# Mutating a nanobody against an archaeal ArsR family transcriptional regulator

The target, an ArsR family transcriptional regulator from Archaea: MPDEFDFKNYKSLEEFSESLEGSKYFHGLYLRAVNHPIRREILHIVNEREKILKDEIYQVLNDKNVVSDLSVLDYNLDFLEKSLCIEKIDNTSKIYYKITQLGKVVEYLK

The starting nanobody, numbered sequentially along its chain: QVQLVETGGGLVQPGGSLRLSCTASGFTFPPAIMTWYRQAPGKQRELVAVIFSNGIDKNYTDSVRGRFTISRDNTKNMVYLQMNSLKPEDTAVYYCNVLLRKSWGQGTQVTVSS

Structure prediction before any mutation:
């Protein structure tokens, strides 16, 4: 899991991202995000679709023998969300993901 | 107060080149994650490139990869976008910004037309 950072000393995520602490935090997360094959595969899957169900991501990864454990998927989705590469859309009954513009610029995507 | 001033735009023929500059002040620049965005008429603003503090870690949107190069000079608080092999589709107002910042400068107009 990426370390949770306490943003209470900042008025917004925007203010945090402009600070030395925020810059180091997001740079570290980005490097860790792009250097992981499971996270790259997730980004590829999400990038191919405008919006995708979490269950569909799991099914694709499981069919490819990339992930068999849902907890592994959950960890990597959380990592990608915190690194600003994907966005979670949580309706009361379903969880979707979409790629962000930062996620689209990750070099390993086609 | 954060200030970002974009310069270097202009009118250029297809296949031509331009170099955009961004002068930054009002924040601690060297660690900042810097971006270039563009907005074509009638379209949403899109991220073009991102560069991290070390000047080595960077990425691009697919439509410009191989043609555009983002760079930075941390001693001068400058970000650059070298745009080569320009196409009419690159016509837009170009903006630099800090990652996640939602306030925008004036931008600089790039027009690629024969």

Every structure and every effect on binding described here comes from computational prediction, not from measurement.

1. What happens when the starting nanobody takes Ala32→Pro in CDR1, Phe52→Trp in CDR2 and Lys102→Glu in CDR3? Predicted binding is reduced, and the mutant has no reliable pose. Originally, Ala32 grazes target Ser23, Phe52 lies against target His27 and Tyr30, and Lys102 contacts target Glu14, with a hydrogen bond from its backbone. A glutamate beside Glu14 might be repelled, and proline restricts a loop's shape, but no single mutation can be blamed. The starting design remains the running best.

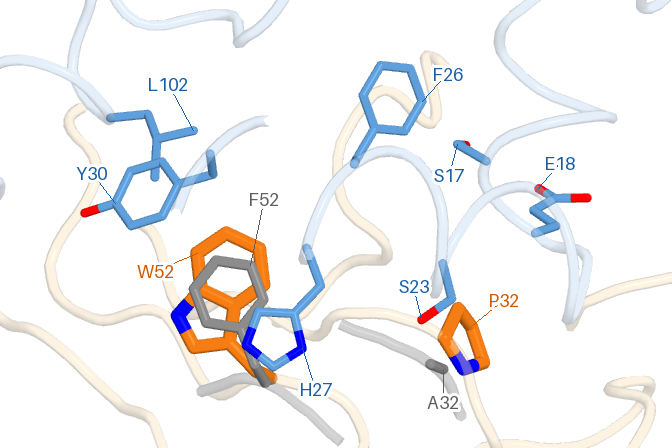
Phe52→Trp and Ala32→Pro near target Ser23, His27 and Tyr30, with old side chains gray, new ones orange and target residues blue. These views use one predicted model apiece and draw its polar contacts as dashes; only those that persist from model to model count as bonds in the text.

2. How does the starting design respond to Phe52→Ser alone? Predicted affinity is much lower, and the nanobody can no longer be placed with confidence. Serine is small and polar, so it probably cannot replace the broad face that phenylalanine presents to the rings of target His27 and Tyr30.

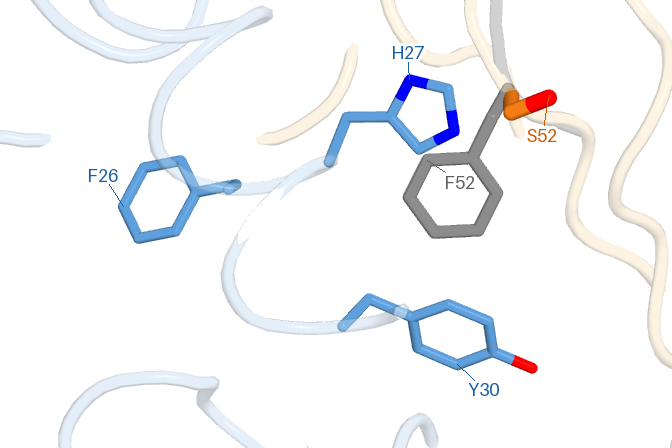
Phe52→Ser, laid onto the earlier design's pose, beside target Phe26, His27 and Tyr30.

3. What follows from Asn54→Tyr in CDR2 together with Leu100→Tyr and Lys102→Asn in CDR3? The combination is computed to be strongly unfavorable, and its pose is uncertain. Asn54 only brushes target His27, whereas Leu100 nestles among target Leu13, Ser17, Phe26 and Leu84. That mostly nonpolar patch may accommodate tyrosine's length and hydroxyl poorly, although the other mutations, including the one next to target Glu14, could also be responsible.

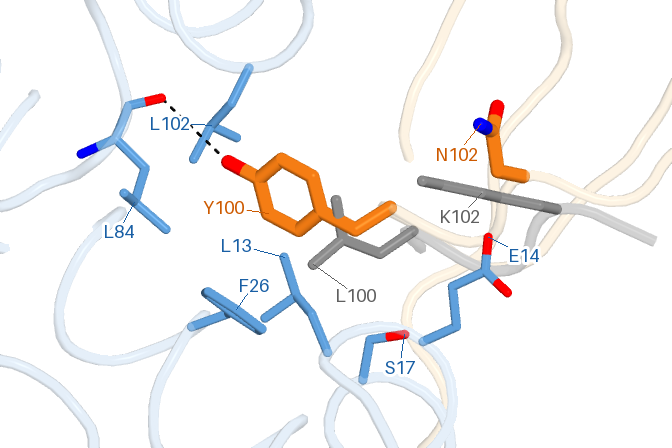
Leu100→Tyr and Lys102→Asn with target Leu13, Glu14, Ser17, Phe26 and Leu84.

4. What does Val98→His in CDR3 do to the starting design? Predicted binding is improved. Both side chains rest against target Glu18, but a polar imidazole is plausibly a better neighbor for a carboxylate than valine is, even though no hydrogen bond appears between them. Elsewhere, binder Asp57 gains packing against target His27, while the backbone of binder Leu99 loses its hydrogen bond to target Ser17. This mutant becomes the running best, and His98 is carried forward.

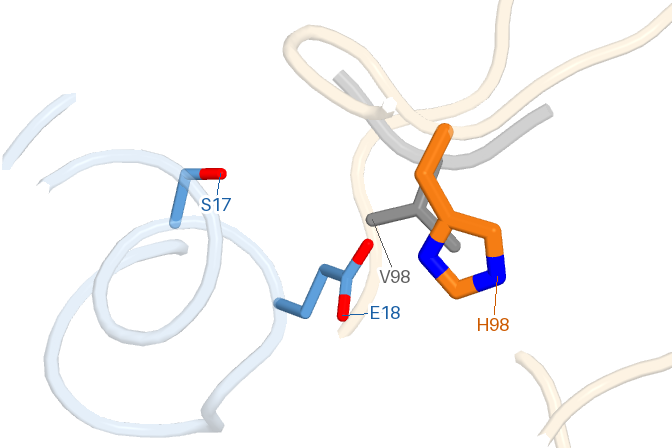
Val98→His beside target Ser17 and Glu18.

5. With His98 in place, what is the effect of Phe52→Val? The mutant is a far poorer predicted binder, with no dependable pose. Valine keeps the position hydrophobic, but it is short and branched. Taken with the serine result, this suggests that target His27 and Tyr30 call for reach or a flat ring as well as nonpolar character.

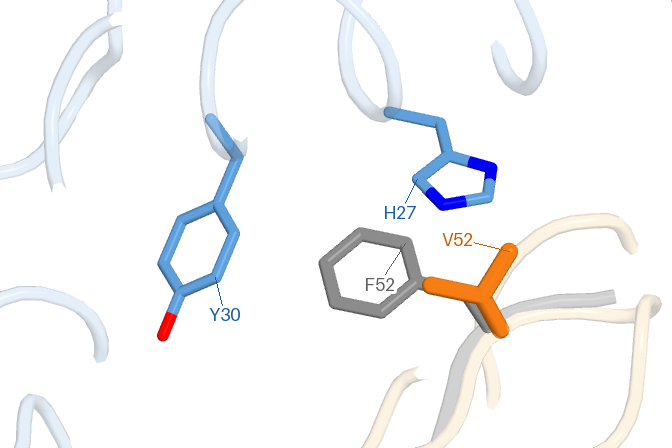
Phe52→Val, overlaid on the earlier design's pose, with target His27 and Tyr30.

6. How do Pro31→Trp and Ile33→Thr in CDR1 fare alongside Asn59→Phe in CDR2? The modelled interface deteriorates sharply, and no trustworthy arrangement emerges. In the running best, Pro31 meets target Leu20 and Ser23, Ile33 lies on target Ser23 and Phe26, and Asn59 hydrogen-bonds to target Tyr30 and the backbone of target Val105. Phenylalanine cannot form those side-chain bonds, and tryptophan is much bulkier than proline, so several explanations are open.

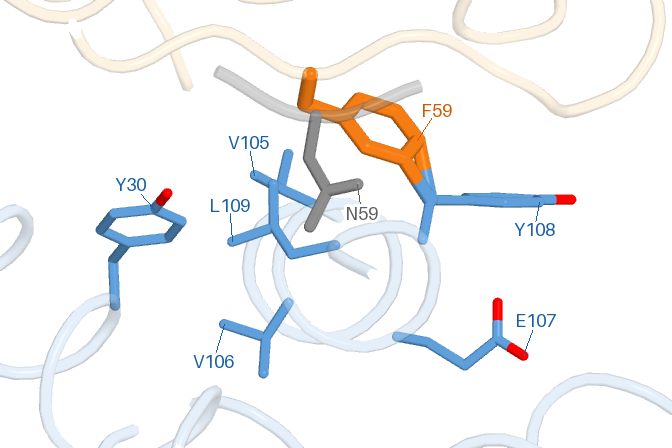
Asn59→Phe near target Tyr30, Val105 and Leu109.

7. What comes of Leu100→Asn on its own? Predicted affinity is lower. Asparagine still reaches target Leu13 and Ser17, and even hydrogen-bonds to the serine, but it gives up leucine's contacts with target Phe26 and Leu84. Binder Asn59 and Arg65 pick up contacts with target Leu109 and Tyr108, respectively. Since the two side chains are similar in size, the likely lesson is that a hydrogen bond does not repay the loss of hydrophobic packing here.

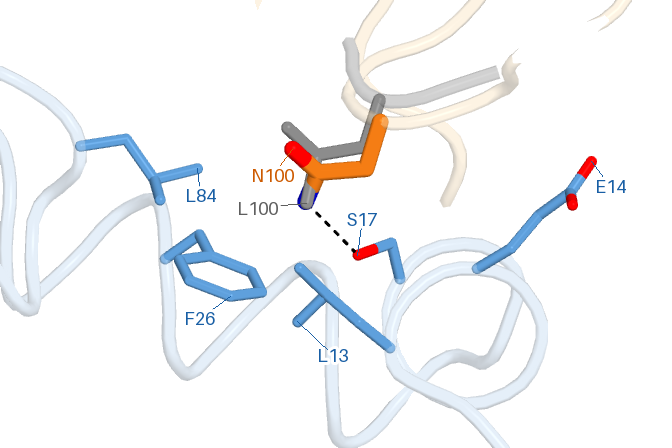
Leu100→Asn among target Leu13, Ser17, Phe26 and Leu84.

8. What results from combining Ala32→Asn, Asp57→Tyr in CDR2 and Lys102→Asn? Predicted binding is greatly reduced, and the binding mode is left unresolved. Asp57 had packed against target His27 and hydrogen-bonded to it, so replacing its small carboxylate with a ring may be costly. However, the mutations next to target Ser23 and Glu14 arrive at the same time, and their shares cannot be separated.

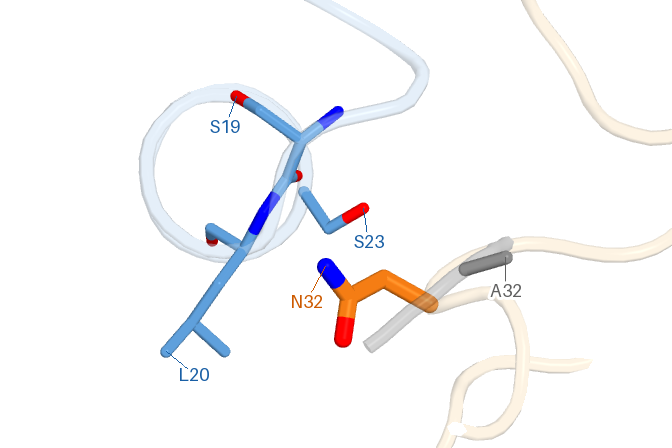
Ala32→Asn, placed on the earlier design's pose, near target Ser19, Leu20 and Ser23.

9. How does the running best change with Ile33→Asn, Phe52→Trp and Leu100→Phe? The modelled interface improves. Asn33 gives up isoleucine's contact with target Phe26 but hydrogen-bonds to the backbone of target Ser23. Trp52 stays on target His27 and Tyr30, and its larger ring also reaches target Leu102. Phe100 keeps target Ser17, Phe26 and Leu84, trading Leu13 for Leu102. The gain belongs to the set, and all three mutations enter the new running best. Tryptophan evidently can fit at position 52, despite the first mutant's result.

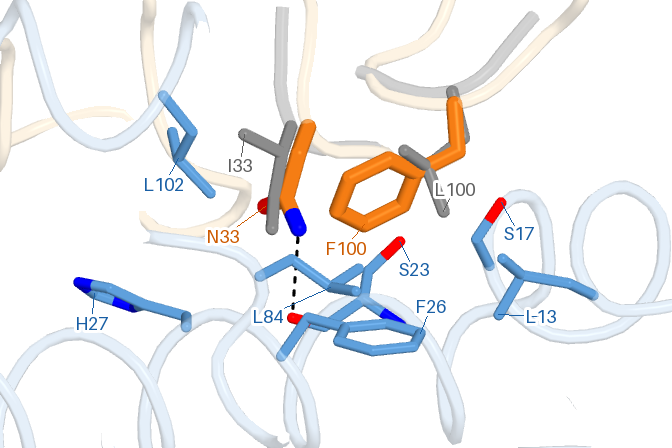
Leu100→Phe and Ile33→Asn with target Ser17, Ser23, Phe26, Leu84 and Leu102.

10. What happens if Trp52→Leu is then made? It is computed to be highly unfavorable, and the complex has no convincing pose. Leucine is longer than valine, yet it apparently cannot stand in for an indole spanning target His27, Tyr30 and Leu102. Serine, valine and leucine have each now caused a large predicted loss, which points to a need for a broad aromatic surface.

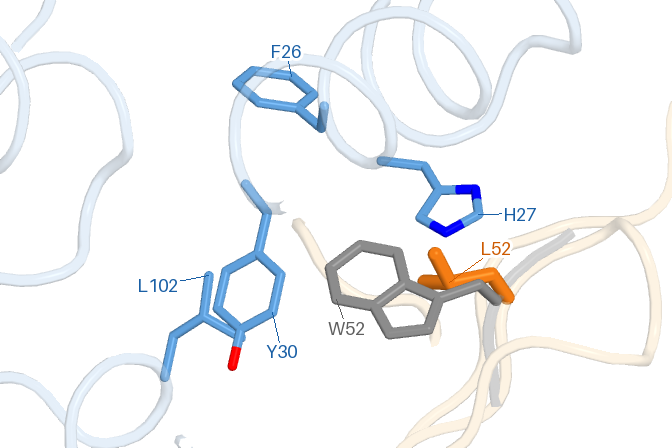
Trp52→Leu, superimposed on the earlier design's pose, with target His27, Tyr30 and Leu102.

11. Where do Ser53→Gln and Asn59→Phe in CDR2, plus Ser103→Phe in CDR3, leave the design? It is a much poorer predicted binder. Gln53 packs against target Ser23 and Lys24, which serine only skimmed, and hydrogen-bonds to target His27. Phe103 finds no lasting partner. Phe59 touches target Tyr30, Val105 and Leu109 but forfeits asparagine's hydrogen bonds, and binder Arg65 leaves target Glu107. The lost bonds are a plausible cause, though they are not tested separately here.

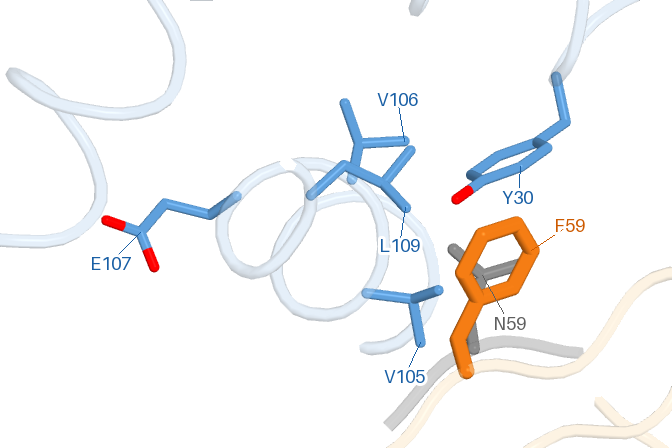
Asn59→Phe with target Tyr30, Val105, Glu107 and Leu109.

12. What does the reversal Asn33→Ile do while Trp52 and Phe100 remain? Predicted affinity is far lower. Isoleucine cannot hydrogen-bond to the backbone of target Ser23, and it now makes only glancing contact with that residue and target Phe26. Binder Arg101 also loses its salt bridge to target Glu18, and binder Asn59 packs less against target Tyr30. This isolates the value of Asn33 in the present background, where its amide probably helps seat CDR1.

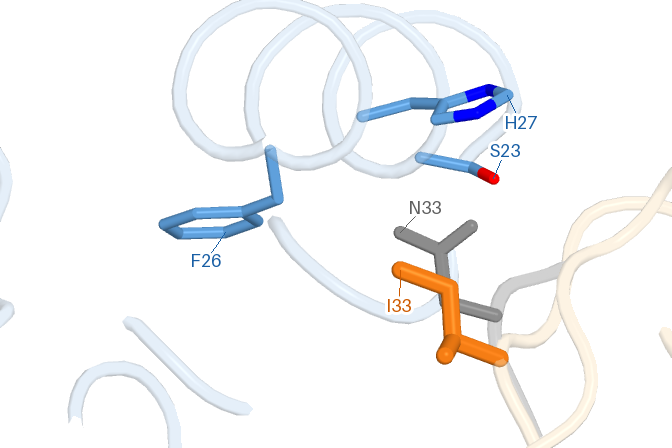
Asn33→Ile beside target Ser23, Phe26 and His27.

13. What is the outcome of Asn33→Leu, Val50→Tyr in CDR2 and Phe100→Leu? The modelled interface deteriorates severely, and the nanobody shifts on the target. Leu33 leaves target Ser23 for Val105. Tyr50 presses on target Val105 and Leu109, where valine had only light contact with Leu102 and Val105. Leu100 touches target Leu13, Ser17 and Phe26 but misses Leu84, and framework Leu47 loses its hold on target Gln101 and Val105. The missing Ser23 bond and the added bulk at position 50 could both contribute.

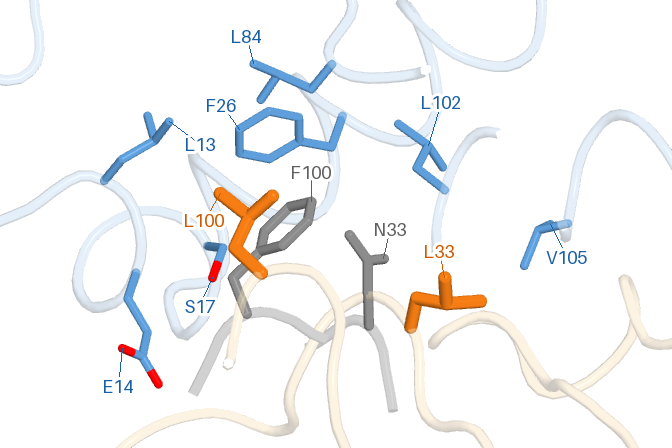
Phe100→Leu and Asn33→Leu with target Leu13, Phe26, Leu84 and Val105.

14. What do Ser53→Thr, Asn54→Glu and Phe100→Ile bring? Predicted affinity is higher. Threonine's extra methyl group may explain why it settles against target Ser23 and Lys24, which serine scarcely reached. Ile100 gives up target Leu102 but regains Leu13 while keeping Ser17, Phe26 and Leu84, a good match for an aliphatic side chain. Binder Pro30 also comes to rest on target Ser19 and Leu20. Glu54 has no persistent target contact, so its role is unclear. All three mutations are carried into the new running best, with no way to divide the credit.

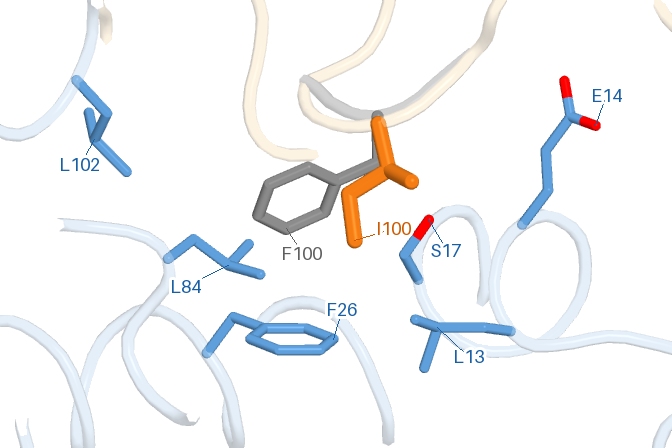
Phe100→Ile among target Leu13, Ser17, Phe26, Leu84 and Leu102.

15. How does this design take Asn33→His with Arg101→Lys and Lys102→His in CDR3? Predicted binding is sharply reduced. His33 keeps the bond to the backbone of target Ser23 and adds contact with target His27, while Lys101 preserves the salt bridge to target Glu18. His102 loses lysine's faint touch on target Glu14. These local contacts do little to explain the result. Farther away, binder Pro30 lifts off target Ser19 and Leu20 and binder Gln1 loses its hydrogen bond to target Glu14, which may matter more.

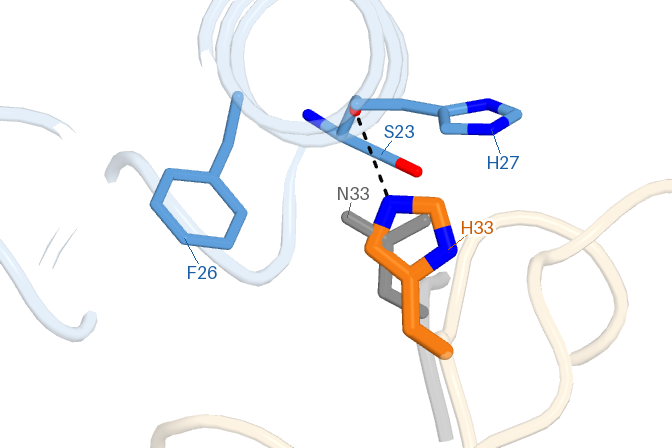
Asn33→His next to target Ser23, Phe26 and His27.

16. What follows from Ala32→Lys, Thr53→Ala and Arg101→Tyr? The set is computed to be very unfavorable, and the nanobody moves to a different pose. Lys32, like alanine, hardly engages target Glu18 or Ser23. Ala53 lacks threonine's packing on target Ser23 and Lys24. Uncharged Tyr101 abandons target Glu14 and the salt bridge to Glu18, and merely brushes target Gln101. Losing support in both CDR2 and CDR3 probably lets the binder slide.

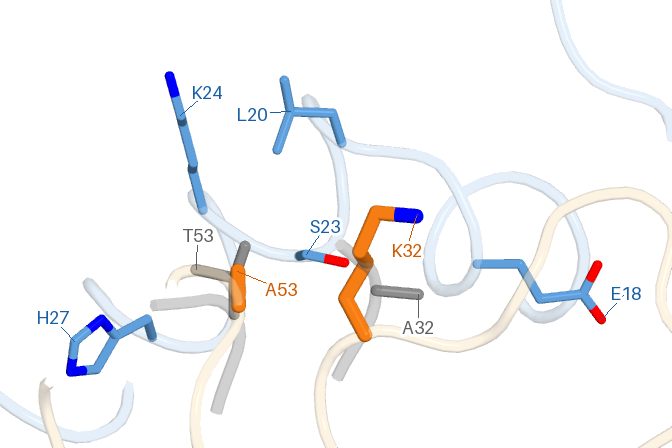
Thr53→Ala and Ala32→Lys near target Glu18, Ser23 and Lys24.

17. What is the effect of Pro30→Val in CDR1 with Asn33→Gln and Ile100→Arg? The mutant is a far poorer predicted binder, and its placement is unreliable. Arginine brings a charge to the position facing target Leu13, Phe26 and Leu84. Glutamine may be too long to reproduce the bond to target Ser23, and valine replaces the rigid ring that lay on target Ser19 and Leu20. Any of these could account for the loss.

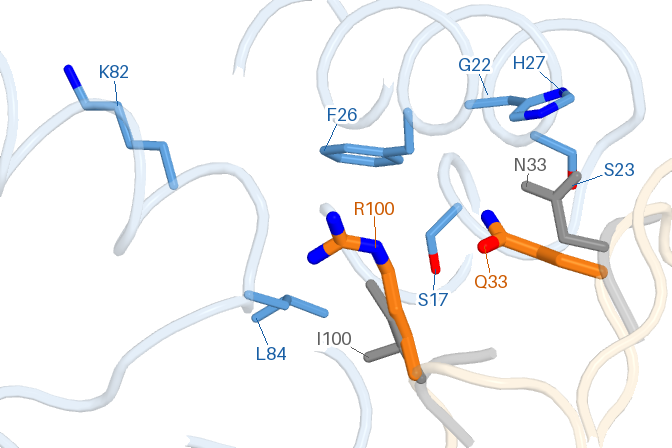
Ile100→Arg and Asn33→Gln with target Ser17, Ser23, Phe26 and Leu84.

18. What does Asn59→Tyr do by itself? Predicted affinity is much lower. Tyrosine packs against target Tyr30, Val105 and Leu109, but despite its hydroxyl it reproduces neither asparagine's hydrogen bond to Tyr30 nor the one to the Val105 backbone. The backbone of framework Arg45 also loses its bond to target Gln101. Both mutants carrying Phe59 likewise fared poorly, so this site seems to prefer a short, well-placed amide over extra aromatic surface.

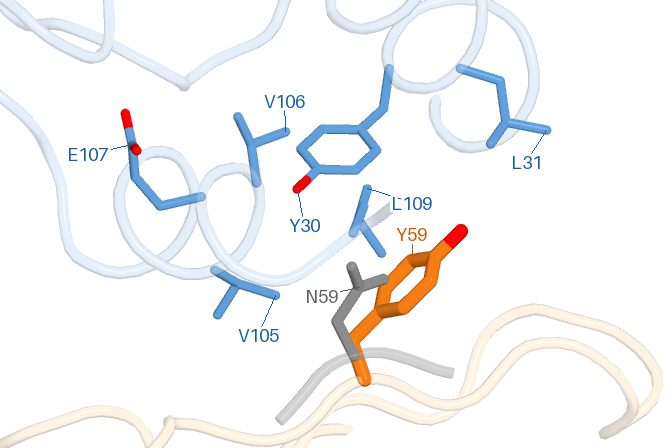
Asn59→Tyr beside target Tyr30, Val105 and Leu109.

19. How does Leu99→Asp in CDR3 affect the running best? The modelled interface deteriorates greatly, and the pose changes. Leucine sits against target Leu84 and Leu102, whereas aspartate only grazes the latter. Binder Gln1 and Pro30 lose their target contacts too. A carboxylate is costly to strip of water, and these leucines offer nothing to pair with it, which probably explains the loss.

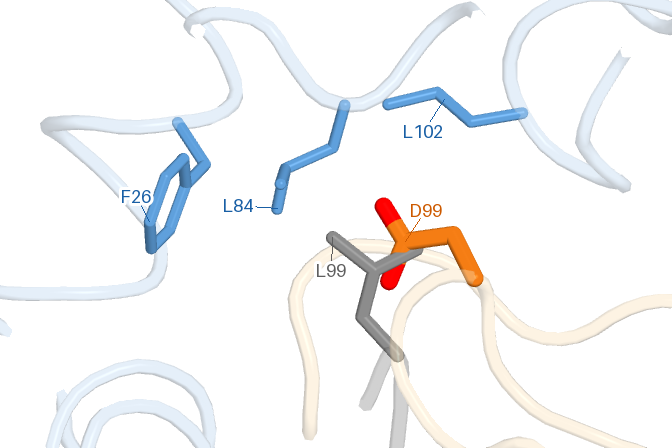
Leu99→Asp near target Phe26, Leu84 and Leu102.

The best design overall is mutant 14, a far better predicted binder than the start, with a confidently modelled interface. It carries Ile33→Asn, Phe52→Trp, Ser53→Thr, Asn54→Glu, Val98→His and Leu100→Ile.

Its sequence: QVQLVETGGGLVQPGGSLRLSCTASGFTFPPANMTWYRQAPGKQRELVAVIWTEGIDKNYTDSVRGRFTISRDNTKNMVYLQMNSLKPEDTAVYYCNHLIRKSWGQGTQVTVSS

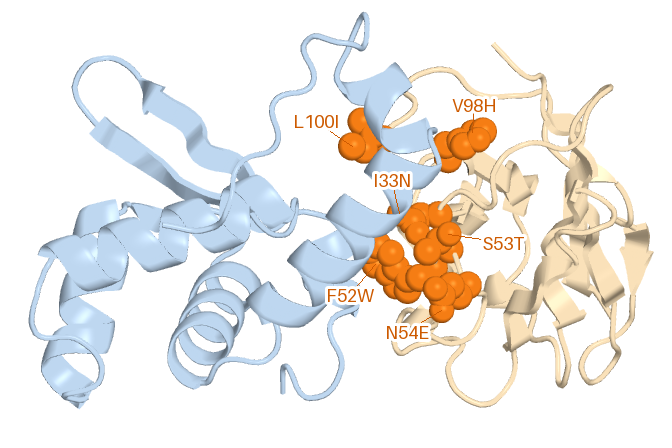
The whole final complex, with the target pale blue, the binder pale orange and the side chains that differ from the start as orange spheres.

Against this target, the predictions favor a hydrophobic center with well-placed polar groups around it. Binder position 52 needs an aromatic ring against target His27 and Tyr30, and tryptophan also reaches target Leu102. Positions 99 and 100 suit nonpolar side chains, here leucine and isoleucine, which together cover target Leu13, Phe26, Leu84 and Leu102. Short amides are favored at position 33, for the backbone of target Ser23, and at position 59, for target Tyr30 and the Val105 backbone. Histidine is preferred to valine at position 98, beside target Glu18.

The best model also uses binder Arg101 to pair with target Glu18, Asp57 to bond with target His27, Thr53 to pack on target Ser23 and Lys24, and framework Arg45 and Leu47 to hold target Gln101, though none of these is tested alone. The predictions argue against nonaromatic residues at 52, polar or charged ones at 99 and 100, bulky rings at 59, and aliphatic replacements for Asn33 once its neighbors have changed. New contacts generally bring no predicted benefit when they come at the expense of these anchors.